Side-chain changes in a nanobody against a WD40 repeat

The target is a WD40 repeat from Mesangiospermae.

Target sequence: MLYHTARINCLAWSPDNTMIATGSLDTCVIIYEISKPPSSRITIKGAHLGGVYGLAFTDNCNVVSSGEDACVRLWRLSPQ

Starting nanobody, numbered sequentially rather than by an antibody scheme: EVQLVESGGGLVQAGGSLRLSCVASGIDLRDLVLAWYRQPPGNERDWVATIFRAELRYADSVKGRFTVSRDNAKNTLYLQMNSLEPEDTATYYCWDFDRMIWGQGTLVTVSS

All structures and binding effects described here are computed predictions, and none has been measured.

The binder's Arg57, in CDR2, rests against the target's Trp13 and hydrogen bonds to its Asn17. Would glycine in place of Arg57 disrupt binding?

Result: Yes, predicted binding falls sharply, and the starting design stays. The variant cannot be placed reliably on the target. Glycine has no side chain, so it presumably gives up both contacts, and it may also loosen the backbone.

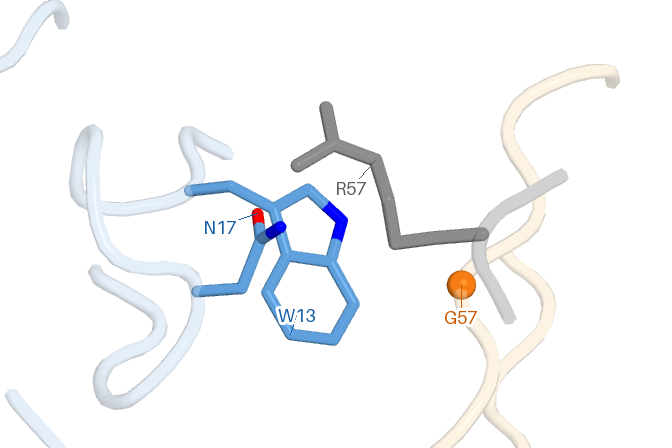
Glycine in place of Arg57 near the target's Trp13 and Asn17, with the old residue gray, the new one orange and the target blue. In every panel, a dashed line is a polar contact in that particular model; only those that persist from model to model count as bonds in the text.

The binder's Asp28, in CDR1, makes no lasting contact with the target. Should a variant with valine in place of Asp28 bind worse than the best design so far?

Result: No, it is predicted to bind about as well, and the change is not kept. Valine also stays clear of the target, which probably explains why losing the charge matters little.

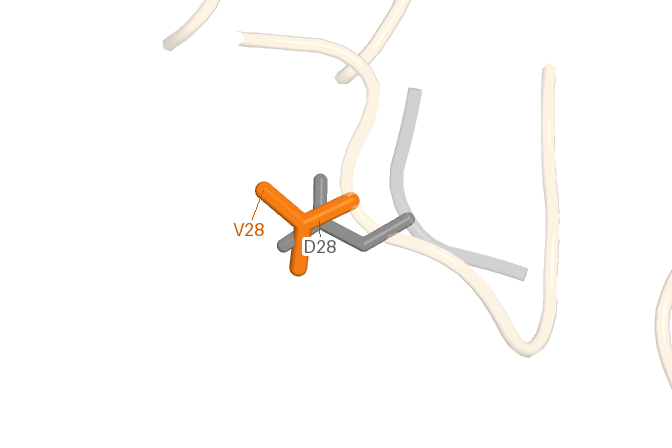
Valine in place of Asp28, with no target residue near enough to draw.

Suppose the binder instead acquires isoleucine in place of Asp28, at the same position outside the interface. Which way would binding move?

Result: Probably nowhere, as the prediction stays flat, and Asp28 remains. The larger hydrophobic side chain finds no steady partner either.

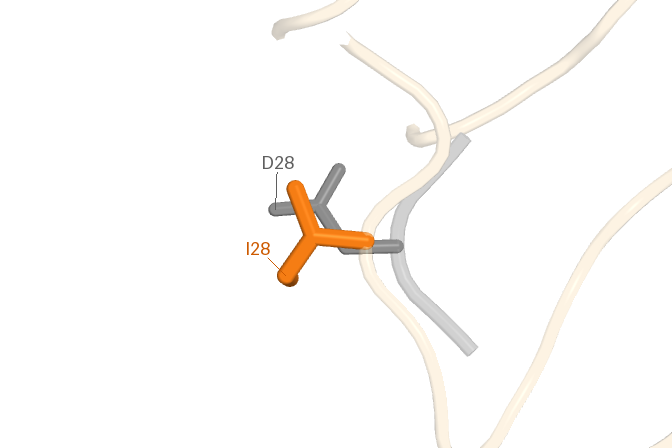
Isoleucine in place of Asp28, with no target residue within drawing range.

The binder's Val33 touches the target's Ile8 and Leu11, while its Thr50 and Arg57 meet the target's Trp13, with Arg57 also reaching Asn17. Do isoleucine in place of Val33, valine in place of Thr50 and valine in place of Arg57 improve the fit?

Result: No, modelled binding is far worse, and the variant is dropped. No dependable arrangement of the complex emerges. Losing Arg57 is a plausible cause, given the glycine result, but the three changes cannot be separated.

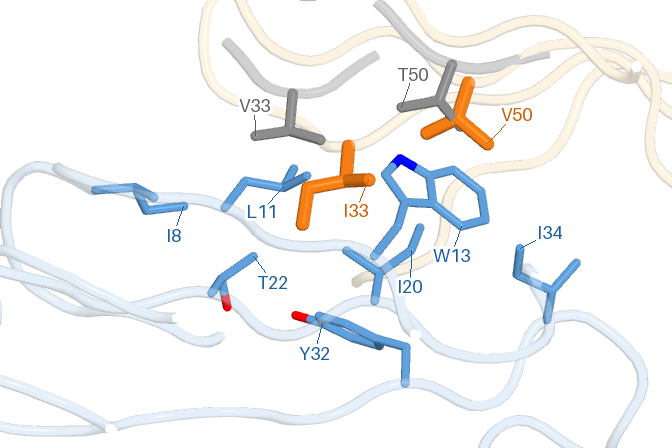
Isoleucine in place of Val33 and valine in place of Thr50, with target residues including Ile8, Leu11 and Trp13.

If you tried only isoleucine in place of Arg57, the binder's link to the target's Trp13 and Asn17, what would you anticipate?

Result: A steep predicted decline, so Arg57 stays. The binder's position on the target becomes uncertain. Hydrophobic bulk apparently cannot replace arginine's long reach and hydrogen-bonding tip.

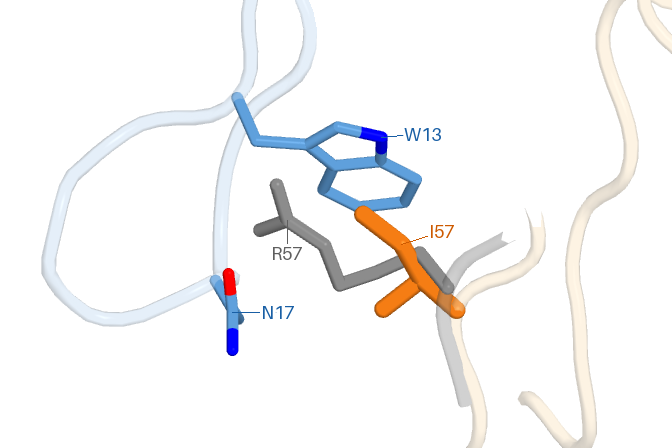
Isoleucine in place of Arg57, beside the target's Trp13 and Asn17.

The binder's Arg99, in CDR3, only grazes the target's Tyr3. Does tyrosine in place of Arg99 make the binder stickier?

Result: No, it is predicted to be about equally sticky, and is not carried forward. The new ring makes no consistent contact, so little seems to be lost or gained.

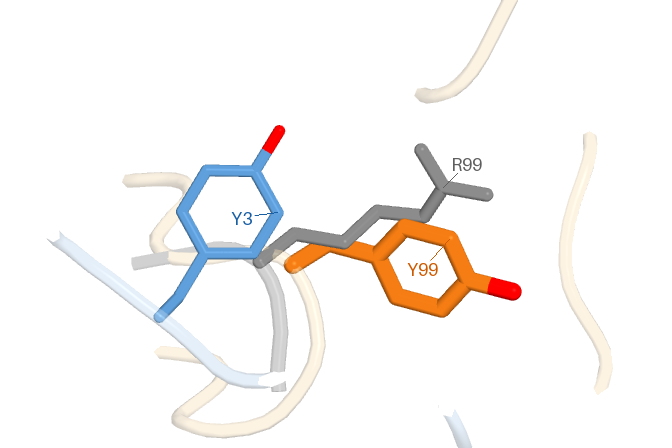
Tyrosine in place of Arg99, near the target's Tyr3.

The binder's Asp31 brushes the target's Arg7 and Ile8, its Arg57 engages Trp13 and Asn17, and its Phe97 lies against Ile20 and Tyr32. Would glutamine in place of Asp31, tyrosine in place of Arg57 and isoleucine in place of Phe97 disrupt binding?

Result: Yes, computed binding is badly disrupted, and the changes are discarded. The modelled complex is too uncertain to show new contacts. Removing Arg57 may be enough to explain this, though the other changes could contribute.

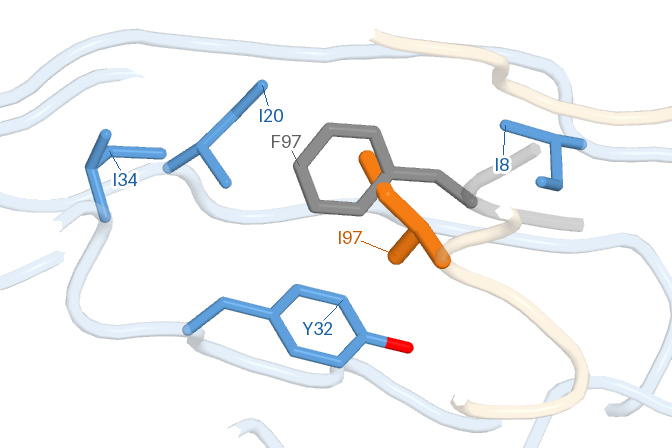
Isoleucine in place of Phe97, among the target's Ile8, Ile20, Tyr32 and Ile34.

The binder's Phe52 covers Asn9, Cys10 and Leu11 on a target strand, while its Arg57 and Phe97 make the contacts just described. Should a variant with leucine in place of Phe52, lysine in place of Arg57 and asparagine in place of Phe97 bind worse than the best design so far?

Result: Yes, far worse by prediction, and it is set aside. It finds no convincing placement. Keeping a positive charge at position 57 does not save this combination, which may also suffer from losing two aromatic rings.

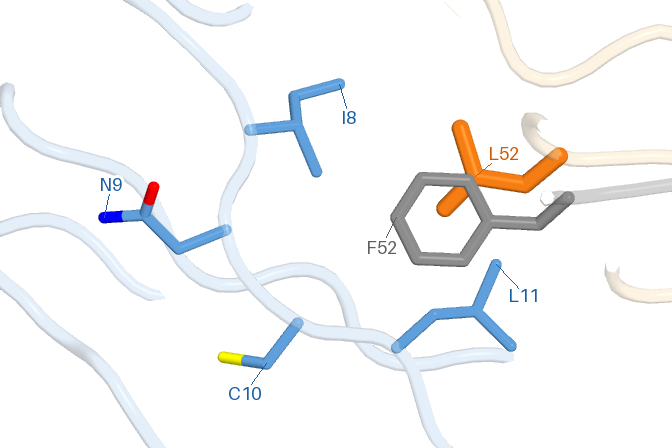
Leucine in place of Phe52, beside the target's Ile8, Asn9, Cys10 and Leu11.

The binder's Asp31 lies near the target's Arg7 and Ile8, its Thr50 against Trp13, and its Phe97 against Ile20 and Tyr32. With asparagine in place of Asp31, serine in place of Thr50 and leucine in place of Phe97, which way would binding move?

Result: Most likely far downward, so the starting design stands. The prediction offers no trustworthy complex, even with Arg57 intact. Several modest losses of packing or charge may add up, but no single change can be blamed.

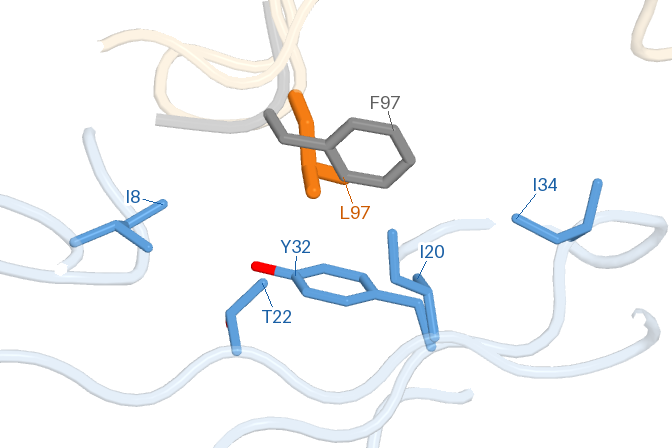
Leucine in place of Phe97, with target residues including Ile20, Tyr32 and Ile34.

The binder's Asp98, in CDR3, touches the target's Ile8 and hydrogen bonds to its backbone. Its Phe52 covers the target's Asn9 to Leu11, and its Arg57 meets Trp13 and Asn17. Do tyrosine in place of Phe52, phenylalanine in place of Arg57 and tryptophan in place of Asp98 improve complementarity?

Result: No, predicted binding worsens greatly, and none is kept. The binder has no settled position from which to read contacts. The loss of Arg57 is again a suspect, and the bulky tryptophan may crowd the target.

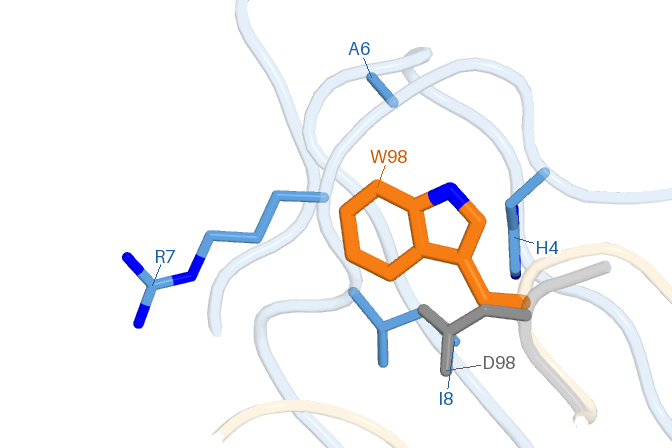
Tryptophan in place of Asp98, near the target's His4, Ala6, Arg7 and Ile8.

What would you anticipate from just asparagine in place of Asp98, the binder residue that leans on the target's Ile8 and bonds to its backbone?

Result: A large predicted improvement, making this the best design so far. Asn98 nestles against the target's Tyr3, His4 and Ile8 and hydrogen bonds to the His4 backbone. The backbones of binder residues 97 and 98 bond to the target's Arg41, and the binder's Arg53 gains a bond to the Ile8 backbone, although its Met100 leaves the target's Tyr3 and Tyr32. Asparagine is about the size of aspartate but is neutral and can donate hydrogen bonds, which probably suits the exposed backbone of this target loop.

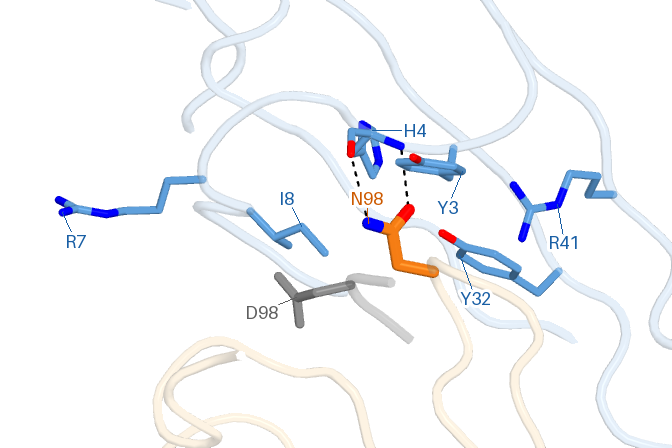
Asparagine in place of Asp98, with target residues including Tyr3, His4, Ile8 and Arg41.

In the design carrying Asn98, the binder's Asp31 forms a salt bridge with the target's Arg7. Does glycine in place of Asp31 make this binder stickier?

Result: No, it is predicted to be much less sticky, and Asp31 stays. Glycine merely skims the target's Ile8. The binder's Arg53 also loses its bond to Ile8, and its Phe97 parts from the target's Ile34 and Arg41. The lost salt bridge may have helped hold neighboring loops in position.

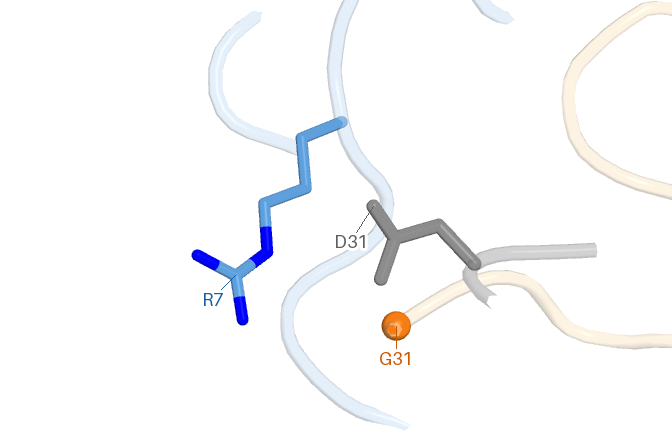
Glycine in place of Asp31, beside the target's Arg7.

The binder's Asp28 remains off the interface, its Val33 touches the target's Leu11, and its Asn98 engages Tyr3, His4, Ile8 and Arg41. Would threonine in place of Asp28, proline in place of Val33 and aspartate in place of Asn98 disrupt binding?

Result: Yes, modelled binding drops heavily, and the variant is rejected. Thr28 has no steady partner and Pro33 meets the target's Ile8 and Leu11, but Asp98 retains only Ile8. The bonds to the target's His4 and Arg41 disappear, so the return to aspartate is the likeliest cause.

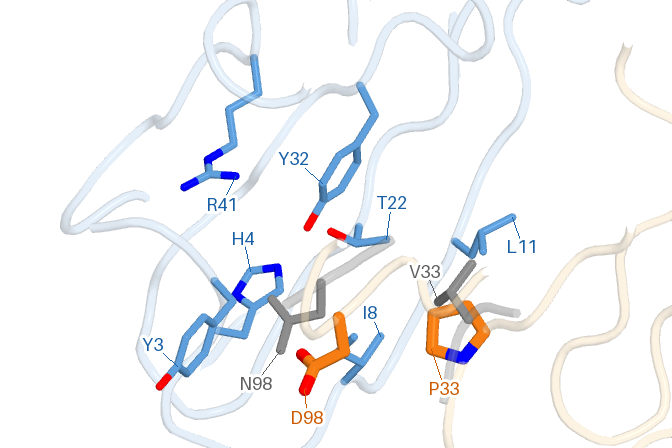
Aspartate in place of Asn98 and proline in place of Val33, with target residues including His4, Ile8, Leu11 and Arg41.

The binder's Asp31 pairs with the target's Arg7, its Phe97 contacts Ile20, Tyr32, Ile34 and Arg41, and its Asn98 holds the loop around His4. Should tyrosine in place of Asp31, tyrosine in place of Phe97 and valine in place of Asn98 weaken binding?

Result: Yes, it is expected to be far weaker, and the changes are dropped. Tyr31 rests on the target's Arg7 without a salt bridge, Tyr97 keeps Ile20 and Tyr32 and bonds to the latter through its own backbone, and Val98 touches only Ile8. The lost polar contacts probably outweigh these replacements.

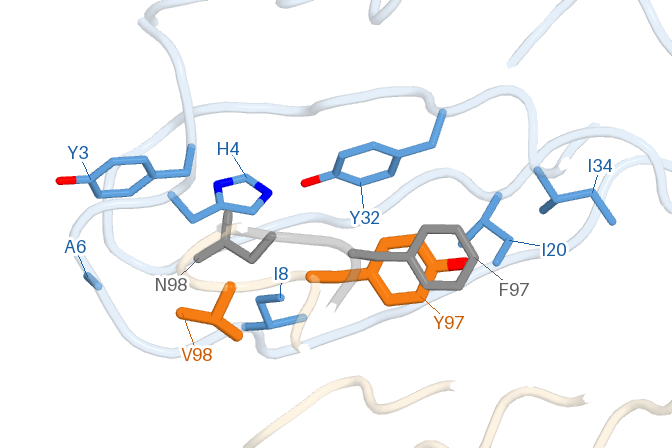
Tyrosine in place of Phe97 and valine in place of Asn98, with target residues including His4, Ile8, Ile20 and Tyr32.

The binder's Arg53 bonds to the target's backbone at Ile8 and Asn9, close to the similarly charged Arg7. Its Val33 meets the target's Leu11, and its Asn98 the His4 loop and Arg41. Where would binding go with proline in place of Val33, lysine in place of Arg53 and glutamate in place of Asn98?

Result: Downward in the prediction, so the best design so far is unchanged. Pro33 touches the target's Ile8 and Leu11, and Lys53 keeps only the Asn9 bond. Glu98 forms a salt bridge with the target's Arg7 and bonds to the Ile8 backbone, which may partly offset losing His4 and Arg41.

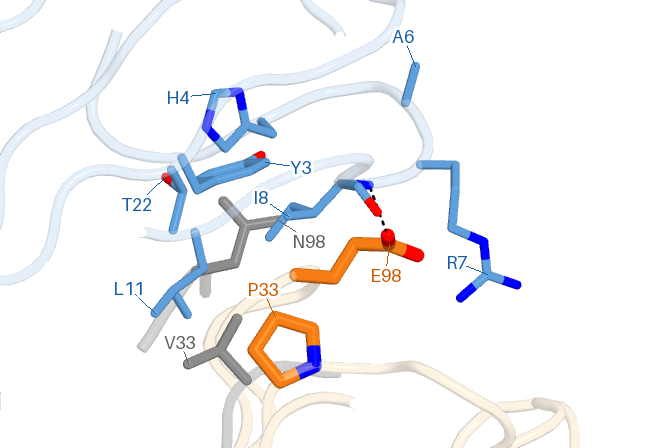
Glutamate in place of Asn98 and proline in place of Val33, with target residues including Arg7, Ile8 and Leu11.

The binder's Met100 lies against the target's Arg41, its Phe97 contacts Ile20, Tyr32, Ile34 and Arg41, and its Asp28 has no partner. Do threonine in place of Asp28, leucine in place of Phe97 and aspartate in place of Met100 improve the fit?

Result: Yes, predicted binding improves, and all three are kept. Asp100 hydrogen bonds to the target's Tyr3 and sits against Tyr3 and Pro38. The binder's Asn98 gains a backbone-to-backbone bond with Tyr3, and its Arg99 reaches the target's Leu2. Leu97 touches only the target's Tyr32, and Thr28 stays clear. A closer fit between CDR3 and the start of the target chain may explain the gain, though the individual contributions are untested.

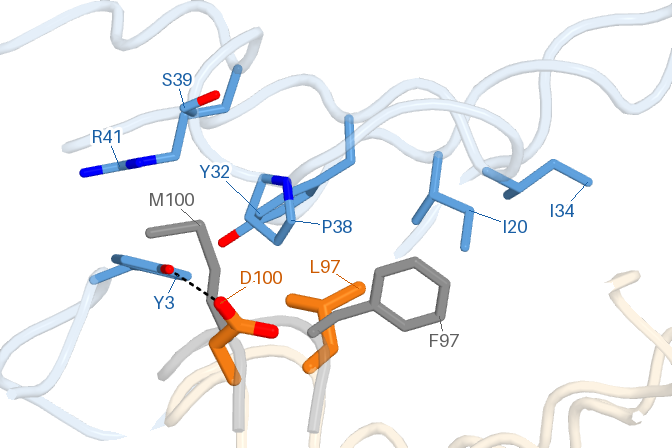
Leucine in place of Phe97 and aspartate in place of Met100, with target residues including Tyr3, Tyr32, Pro38 and Arg41.

The best design overall carries Thr28, Leu97, Asn98 and Asp100. It is predicted to bind far better than the starting nanobody, with moderate confidence in the modelled interface.

Final sequence: EVQLVESGGGLVQAGGSLRLSCVASGITLRDLVLAWYRQPPGNERDWVATIFRAELRYADSVKGRFTVSRDNAKNTLYLQMNSLEPEDTATYYCWDLNRDIWGQGTLVTVSS

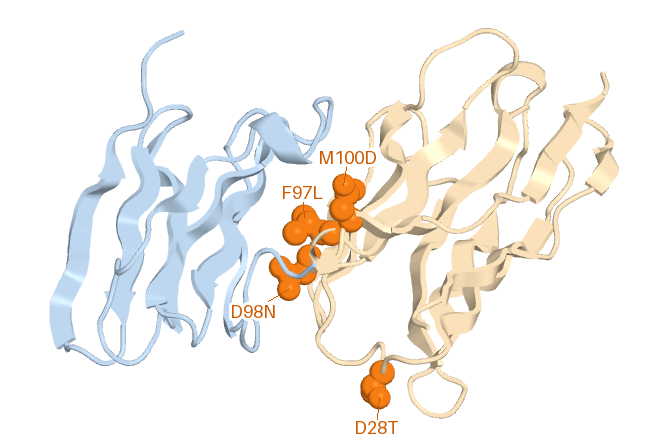
The whole final complex, with the target pale blue, the binder pale orange and the side chains that differ from the start as orange spheres.

Against this target, the predictions favor a small, neutral hydrogen-bond donor at binder position 98, where asparagine engages the target's His4 backbone. They also favor aspartate at 31, opposite the target's Arg7, and arginine at 57, spanning its Trp13 and Asn17. Leucine at 97 and aspartate at 100 are supported only as part of a combination.

The rest of the modelled interface relies on the binder's hydrophobic Val33 and Phe52 along the target's Ile8 to Leu11, its Trp47 and Thr50 against Trp13, and its Tyr37 and Arg53 bonding to the target's backbone. The single changes at 28 and 99 make little predicted difference. The predictions argue against replacing Arg57, against glycine at 31, and against exchanging Asn98 for an acidic or hydrophobic side chain.